The starting design is a 66-residue minibinder that rests mainly two of its helices against an IS1595 family transposase from bacteria (the target sequence may be just one domain of it).

Target: MRIENFDLNEIYKKFPDRAACTVFLEKIRWSNNPICPYCKLRKASPLPNELRHHCNICNSSYSVTSGTIFHRSHLPLQKWFFAICLVLNSGKFISTRRLAKYLRVNKDTAWSMMVKIRRFLFENRELLFEIAKVAENNGGGTLNTGKNIWPKR

Starting binder: MRKFSKSLVDAFEAMLDEAEEAGISNKSLYRAFREYLPDDPDVDEFFDYFLKYVKPGKITLRDLVR

In silico complex, binder last:
Amino acid sequence: MRIENFDLNEIYKKFPDRAACTVFLEKIRWSNNPICPYCKLRKASPLPNELRHHCNICNSSYSVTSGTIFHRSHLPLQKWFFAICLVLNSGKFISTRRLAKYLRVNKDTAWSMMVKIRRFLFENRELLFEIAKVAENNGGGTLNTGKNIWPKR
Amino acid sequence: MRKFSKSLVDAFEAMLDEAEEAGISNKSLYRAFREYLPDDPDVDEFFDYFLKYVKPGKITLRDLVR
């Protein structure tokens, strides 16, 4: 478990804006074939100016962030990607206060992000691992699968 | 006095330790606890026991384990 073994600059290079983060998520969640979170069908038309999709069956509008910890968050997706990399690659060494410092957010925001990431590891760990692997390409870290997780019922 | 499952108490203890280290308010800790265990029916009553008996030092957190 090492912070120093992964390269946060790789996140900036690969994800310079929200659109790049969104395209990456669409690749790993949907294999670039959107699925409606409401009706579960793959009949969508793109809304490219909004980074969203229109379901042709139920007429809903949705994004790849639906059903994830990113849903309705006011934080940039880049900060979420940073937080995931820091939590999964640092294990017991990353505190809420240190996370807040790295992300340049207040302690309450970092605490909330930490809670959501740790909860989501039980529900969709593959998505979080795919994001964290981006930082590993140049740093050689080992993903922390158990040391930064609170017990669950 | 009511007792609670070991897993519930263990999860709360881990969250409490980290929240105290960071100076997180009891209100934020409660919200996180509910979010982390959203389907657990005992969370609200457990947190009341924590505030009433554990935080003032009347009992320990381990004393609440079934």
């Amino acid at each position: 478990m090492r912070i120093e073994n992964f390269d946060l600059n790789e996140i900036y290079k690969k994800f310079p804006d929200r659109a790049a983060c969104t395209v990456f998520l669409e690749k790993i969640r949907w294999s670039n074939n959107p699925i409606c979170p409401y009706c579960k069908l793959r009949k969508a038309s793109p809304l490219p100016n909004e980074l969203r999709h229109h379901c042709n069956i139920c007429n809903s509008s949705y994004s790849v962030t639906s059903g994830t910890i990113f849903h309705r968050s006011h934080l940039p997706l880049q900060k979420w990607f940073f937080a995931i990399c820091l939590v999964l690659n640092s294990g017991k060494f990353i505190s809420t206060r240190r996370l807040a410092k790295y992300l340049r957010v207040n302690k309450d925001t970092a605490w909330s992000m930490m809670v959501k990431i740790r909860r989501f590891l039980f529900e969709n760990r593959e998505l979080l691992f795919e994001i964290a692997k981006v930082a590993e390409n140049n740093g050689g870290g080992t993903l922390n699968t158990g040391k930064n997780i609170w017990p669950k019922r | 006095m009511r007792k609670f499952s070991k897993s519930l108490v263990d999860a709360f203890e881990a969250m409490l330790d980290e929240a105290e280290e960071a100076g997180i308010s009891n209100k934020s800790l409660y919200r996180a606890f509910r979010e982390y265990l959203p389907d657990d029916p005992d969370v609200d009553e457990f947190f009341d026991y924590f505030l009433k008996y554990v935080k003032p030092g009347k009992i320990t957190l381990r004393d609440l384990v079934r």

Every structure and outcome here reflects a computed view of the interface, not a laboratory measurement. The target residues discussed are all numbered 93 or higher, so lower numbers belong to the binder.

Along binder helix 1, A11, A14 and M15 lie against the target loop carrying W150 and P151. E18 forms a salt bridge with target R118 and a hydrogen bond to W150, while E21 pairs with R97 and A22 touches T96. Binder A19, I24, L29 and A32 gather around target W111. From helix 2, E35 pairs with target K116, and Y36 sits among R118, R119, F122 and the W150 loop. Just beyond that helix, D40 pairs with target R153.

Each mutant is made from, and compared with, the best design so far, called the reference.

## Mutant 1: A11V+F50Y

With A11V+F50Y, the binder is expected to bind far less tightly. A11 rests on target P151, and valine adds two methyl groups there. F50, in helix 3, has no steady contact with the target, so its new hydroxyl would presumably act through the binder's own fold. The mutant cannot be placed reliably on the target, and this pair alone cannot show which edit is responsible.

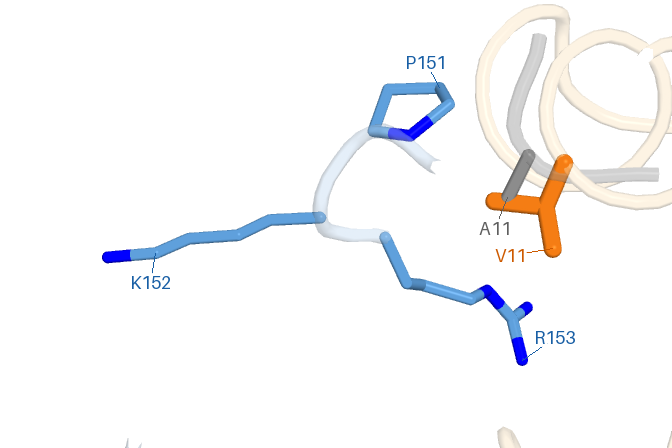
A11V beside target P151, K152 and R153, with the old side chain gray, the new one orange and target residues blue. In every panel, a dashed line is a polar contact in that particular model; the text follows the consensus of the predictions, so the two can differ.

## Mutant 2: S5T+A14H+A22L

In two words, the prediction for S5T+A14H+A22L is much worse. S5 only grazes target R153, but A14 lies against W150 and A22 against T96. Both alanines become considerably larger, and no dependable binding arrangement emerges. Crowding is one possibility, for instance where leucine meets T96, although the three effects cannot be separated.

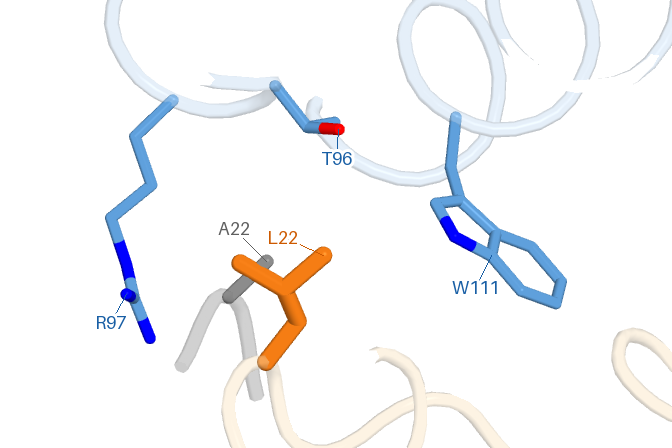
A22L with target T96, R97 and W111.

## Mutant 3: N26D+L37M

The predicted affinity of N26D+L37M is higher than that of the reference. L37, in the loop after helix 2, only brushes target K152 and R153, whereas methionine settles against R153. Its longer, unbranched chain may lie more easily along the arginine. Position 26 makes no lasting target contact as either residue, though its new negative charge could suit this basic surface. Both edits are carried forward.

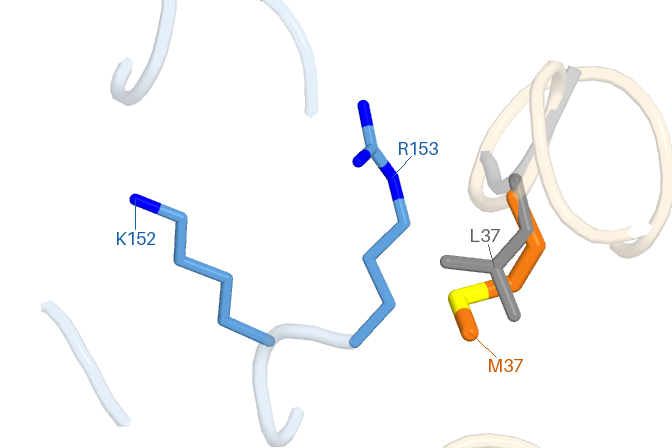
L37M next to target K152 and R153.

## Mutant 4: E21S+Y36F+M37V

Modelling E21S+Y36F+M37V suggests far poorer binding. In the reference, E21 makes a backbone hydrogen bond to target R97, Y36 hydrogen-bonds to the backbone of W150 and P151, and M37 lies on R153. The edits remove an acid, delete the tyrosine hydroxyl and shorten residue 37. Any of these could contribute, and the resulting complex is too uncertain to say more.

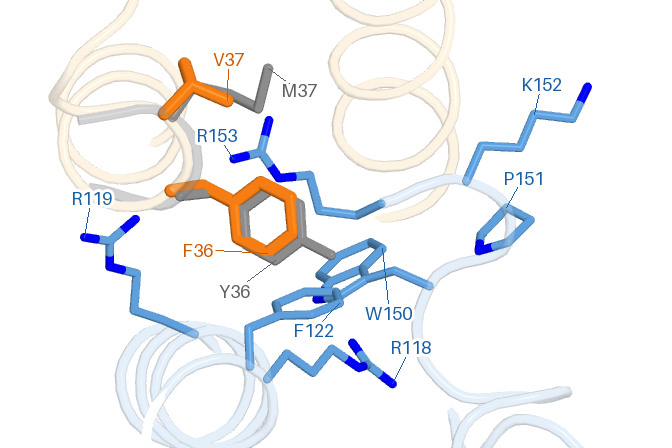
Y36F+M37V among target R118, R119, F122 and W150 through R153.

## Mutant 5: S7A+E18Q

Consider S7A+E18Q, which is predicted to weaken binding greatly. Q18 still touches target W150 and finds hydrogen bonds to T96, but it gives up the glutamate's salt bridge with R118, hydrogen bond to W150 and contact with F93. A7 scarcely reaches R153, which the serine rested on, and binder E35 loses contact with V115. A neutral amide cannot replace a charge pair, which makes E18Q the likelier cause, though it is not isolated.

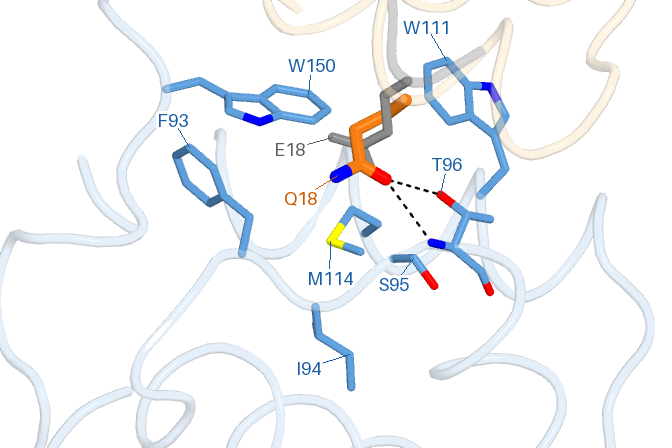
E18Q amid target residues including F93, T96, W111 and W150.

## Mutant 6: M37N+Y49K

The bottom line on M37N+Y49K is poorer predicted binding. The short, polar asparagine loses methionine's hold on target R153, while position 49 has no steady target contact before or after. Elsewhere, binder S7, A14 and L29 come away from target R153, W150 and W111, respectively. The loosening thus spreads beyond the edited sites, and either edit could be behind it.

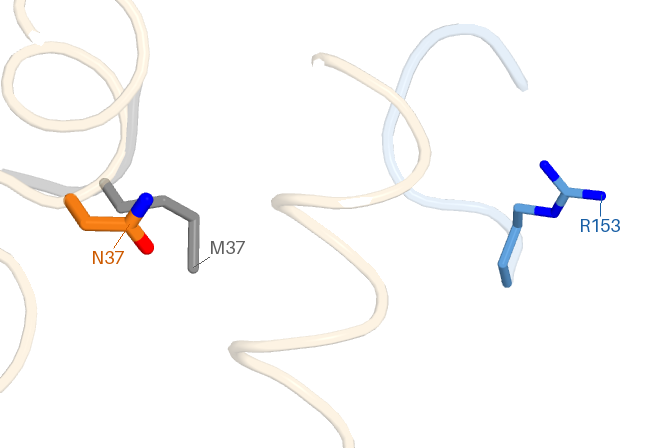
M37N beside target R153.

## Mutant 7: E21D+A22T+I24K

With E21D+A22T+I24K, the binder is expected to hold the target much more weakly. In the reference, E21 and A22 engage the target's T96 and R97 patch, and I24 lies against K107 and W111. The mutant has no trustworthy modelled position. Lysine would bring a positive charge near K107, and branched threonine might crowd T96, but both explanations are inferences.

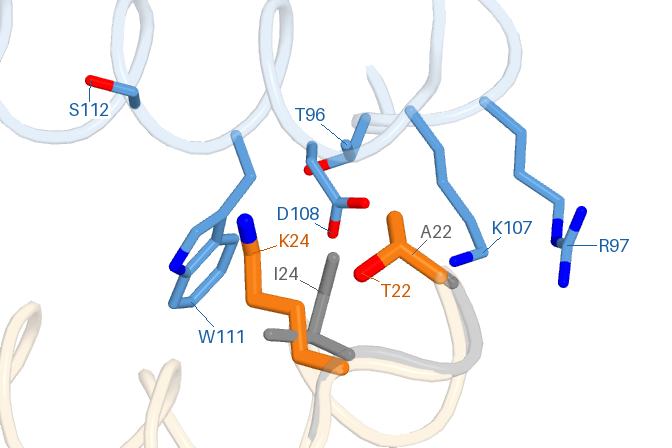
A22T+I24K laid onto the reference's pose, near target residues including T96, R97, K107 and W111.

## Mutant 8: A19L+A22V+L29M

Summed up briefly, A19L+A22V+L29M is computed to be far worse. A19 and L29 both touch target W111, and A22 sits against T96 with a backbone hydrogen bond to R97. All three replacements are hydrophobic, yet no convincing complex forms in the model. This suggests that shape matters here, and that there may be little spare room around the alanines.

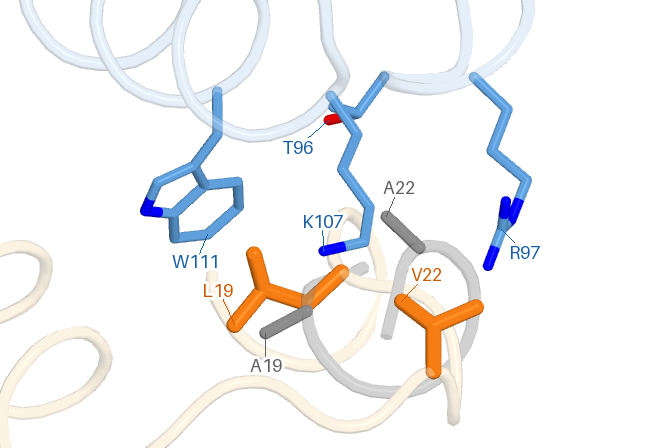
A19L+A22V with target T96, R97, K107 and W111.

## Mutant 9: E21D

Compared with the reference, E21D has a lower predicted affinity. Aspartate keeps the charge on a side chain one carbon shorter. It retains the backbone hydrogen bond to target R97 and even makes a salt bridge that E21 lacks in the current reference. The contacts therefore do not explain the decline.

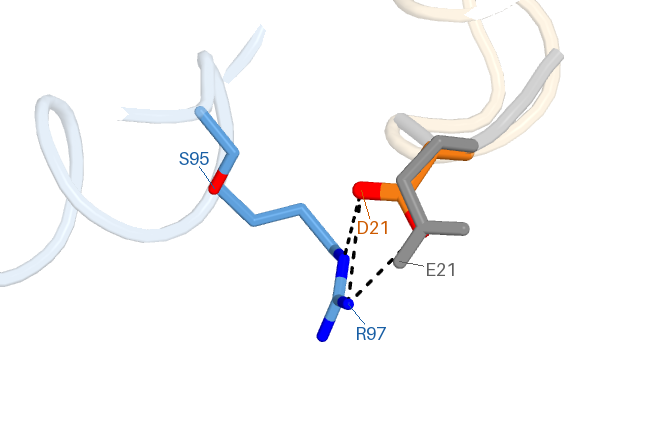
E21D beside target S95 and R97.

## Mutant 10: A11V

Modelling A11V suggests better binding to the target. In the reference, alanine only skims target P151, while valine sits firmly against it, plausibly filling a small gap beside the nonpolar proline ring. A11V joins the reference. In hindsight, the loss in mutant 1 points to F50Y or to the pairing, although that mutant also lacks N26D+L37M.

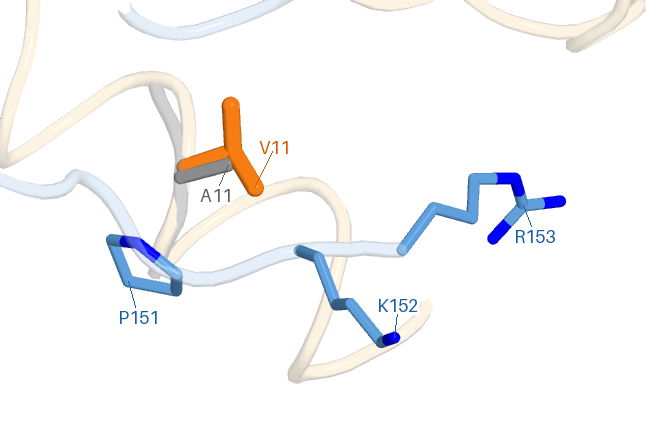
A11V with target P151, K152 and R153.

## Mutant 11: A19Y

Consider A19Y, which worsens predicted binding sharply. The methyl group of A19 lies against target W111, and with a tyrosine ring in its place the binder finds no reliable seat. Aromatic rings often pair well with tryptophan, but they need space. This single edit suggests that position 19 is too close to W111 to provide it.

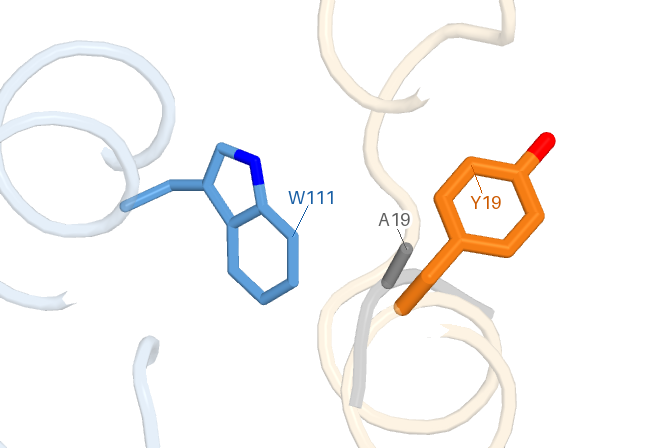
A19Y next to target W111.

## Mutant 12: D10I+A22F

For D10I+A22F, the computed verdict is much poorer binding. D10 has only a glancing contact with target P151, whereas A22 rests directly on T96. The mutant's placement is uncertain. Leucine, threonine, valine and phenylalanine at position 22 have now all accompanied large losses, which hints at a size limit, though each comes with other edits.

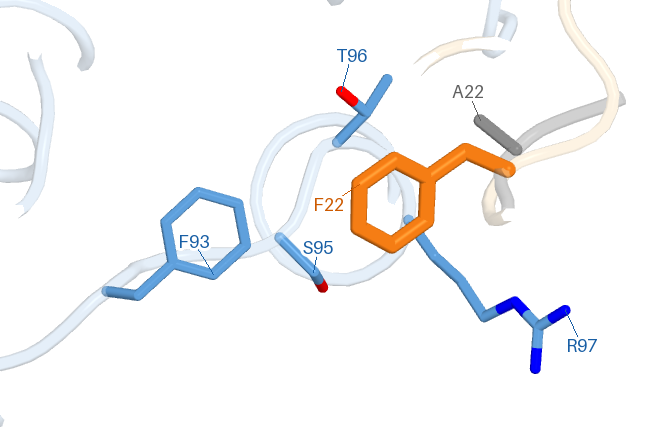
A22F among target F93, S95, T96 and R97.

## Mutant 13: E18K

With E18K, binding is expected to be far weaker. E18 lies against target F93 and W150, hydrogen-bonds to W150 and pairs with R118. Lysine cannot accept that hydrogen bond and would face the arginine with a like charge, and no credible complex is modelled. Together with mutant 5, this argues for a carboxylate here.

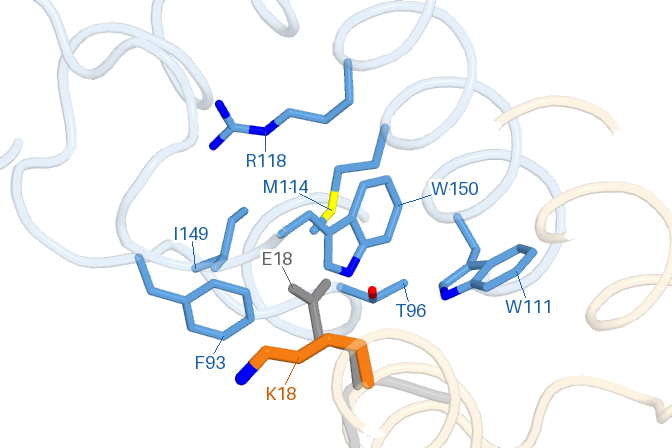
E18K amid target residues including F93, R118 and W150.

## Mutant 14: E18A+E21R+D40G

In short, the prediction for E18A+E21R+D40G is far worse. The three acids form salt bridges with target R118, R97 and R153, respectively. The edits remove two of these charges and reverse the one facing R97, and the binder no longer docks convincingly. Lost charge complementarity is a reasonable reading, with each position's share unknown.

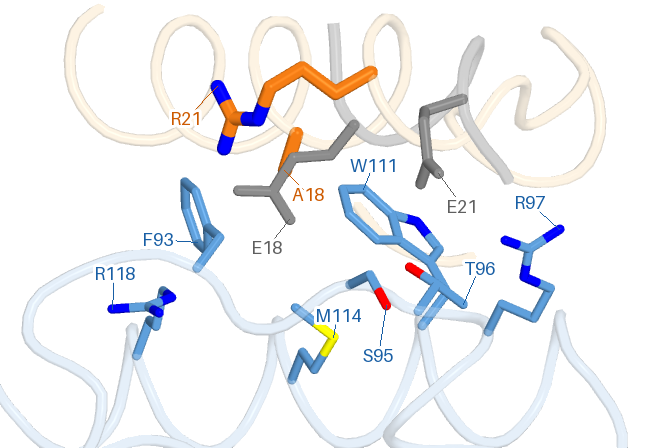
E18A+E21R near target residues including T96, R97, W111 and R118.

## Mutant 15: A14M

The modelled affinity of A14M is about the same as that of the reference. Methionine keeps alanine's contact with target W150 and extends to P151. Position 14 apparently has room for a longer chain, but the extra contact brings no clear gain, and the edit is not kept.

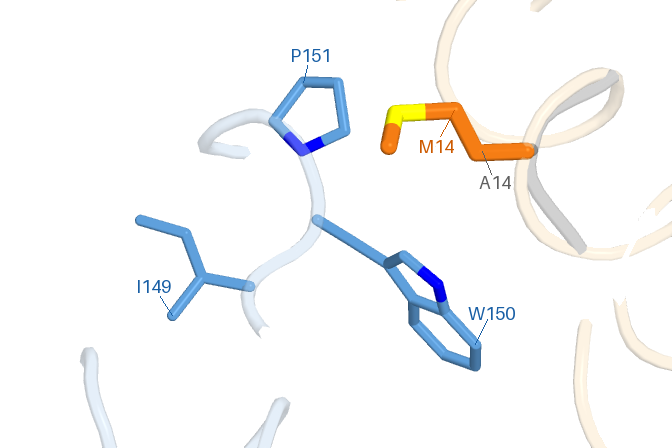
A14M beside target I149, W150 and P151.

## Mutant 16: A19V+E21Q+D40Y

Modelling A19V+E21Q+D40Y points to poorer binding. V19 still touches target W111 and Y40 still lies on R153, but the salt bridges from positions 21 and 40 disappear, and Q21 hardly reaches R97. Binder Y36 also loses its hydrogen bond to the backbone of target P151. The missing charges, the added bulk at position 19, or both may be responsible.

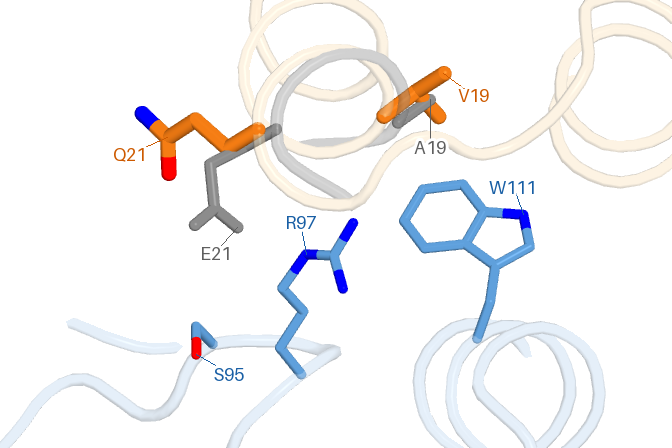
A19V+E21Q with target S95, R97 and W111.

## Mutant 17: E21D+S28M+A32G

Consider E21D+S28M+A32G, which is predicted to improve binding. S28 only brushes target D108 and W111, while M28 lies against both and adds a backbone hydrogen bond to W111. G32 gives up most of alanine's contact with W111 and V115, and D21 keeps the salt bridge with R97. Binder E18 also gains contact and hydrogen bonds with target T96.

Since E21D alone is unfavorable in mutant 9, the methionine is an attractive explanation, perhaps with glycine letting helix 2 settle differently. No mutant isolates either edit. All three enter the reference.

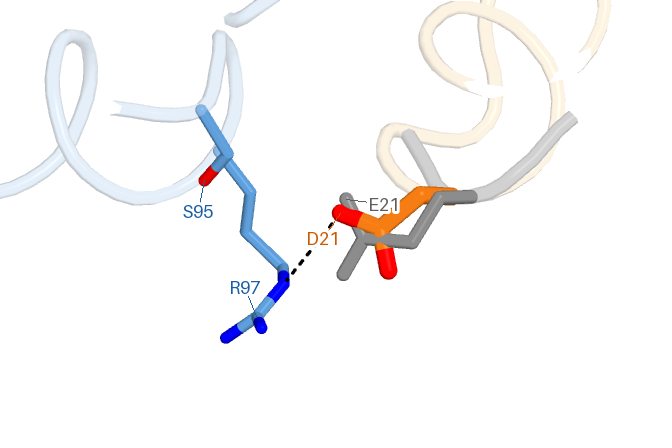
E21D with target S95 and R97.

## Mutant 18: A14Y+M37Q

The bottom line on A14Y+M37Q is essentially unchanged predicted binding. Y14 touches target W150 and P151, as alanine now does, and Q37 stays on R153. Glutamine is close to methionine in length, so reach may matter more there than hydrophobicity. Binder D10 loses its contact with target P151, and E35 its salt bridge with K116, at no evident net cost. The reference stands.

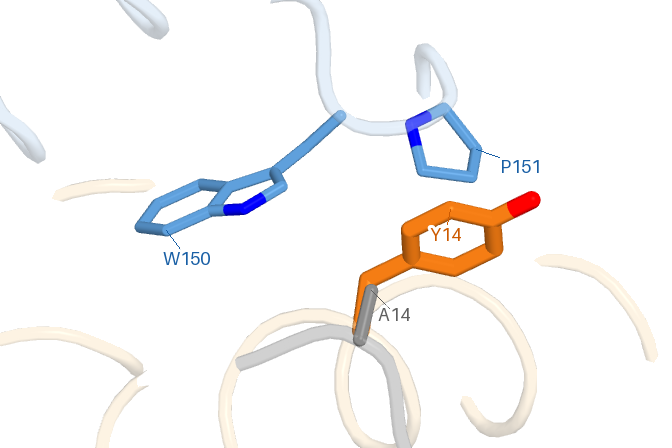
A14Y beside target W150 and P151.

## Mutant 19: M15W

With M15W, the binder is expected to bind much less tightly. M15 touches target W111 and W150, and tryptophan keeps both contacts while adding V115. However, binder D10 and V11 come off P151, and E18 loses its hydrogen bond to W150. The rigid ring seems to wedge helix 1 away from the target loop, so a local gain costs contacts elsewhere. The edit is dropped.

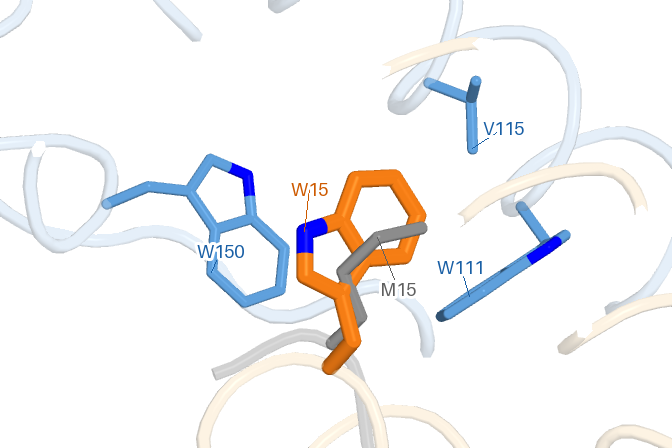
M15W among target W111, V115 and W150.

## What the target favors

The best design is mutant 17, which carries A11V+E21D+N26D+S28M+A32G+L37M relative to the start. It is predicted to bind far better than the starting design, and its interface is modelled with confidence.

Final binder: MRKFSKSLVDVFEAMLDEAEDAGISDKMLYRGFREYMPDDPDVDEFFDYFLKYVKPGKITLRDLVR

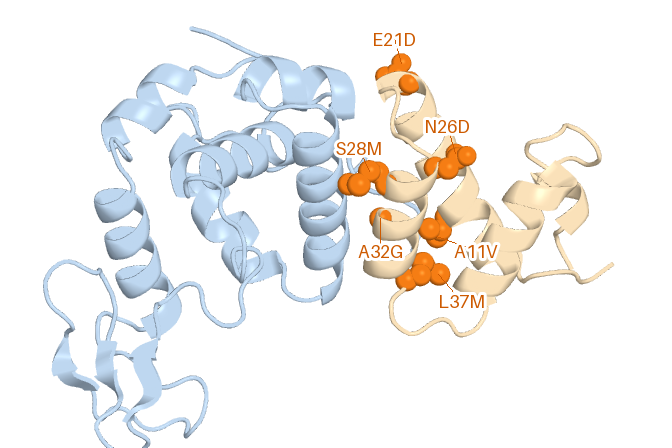
The final complex, with the target pale blue, the binder pale orange and side chains that differ from the start as orange spheres.

The predictions favor a binder that meets this target's basic residues with acids and fits closely around W111, W150 and P151. The clearest preferences are for glutamate at binder position 18, facing R118 and W150, and valine over alanine at 11, against P151. Around target W111, the best design uses methionine at 15 and 28, alanine at 19, and the hydrophobic I24 and L29. It also keeps an acid at 21 for R97, alanine at 22 against T96, and E35 and Y36 along the helix bearing R118 and R119, though the evidence for these is less direct. Position 37 appears to suit a long, flexible chain that reaches R153, while position 14 tolerates methionine or tyrosine without clear benefit.

The predictions disfavor removing or reversing the interface's negative charges, placing large rings at 15 or 19, and probably enlarging residue 22. Added bulk looks most promising where a side chain falls just short of the target, and riskiest where it already fits closely.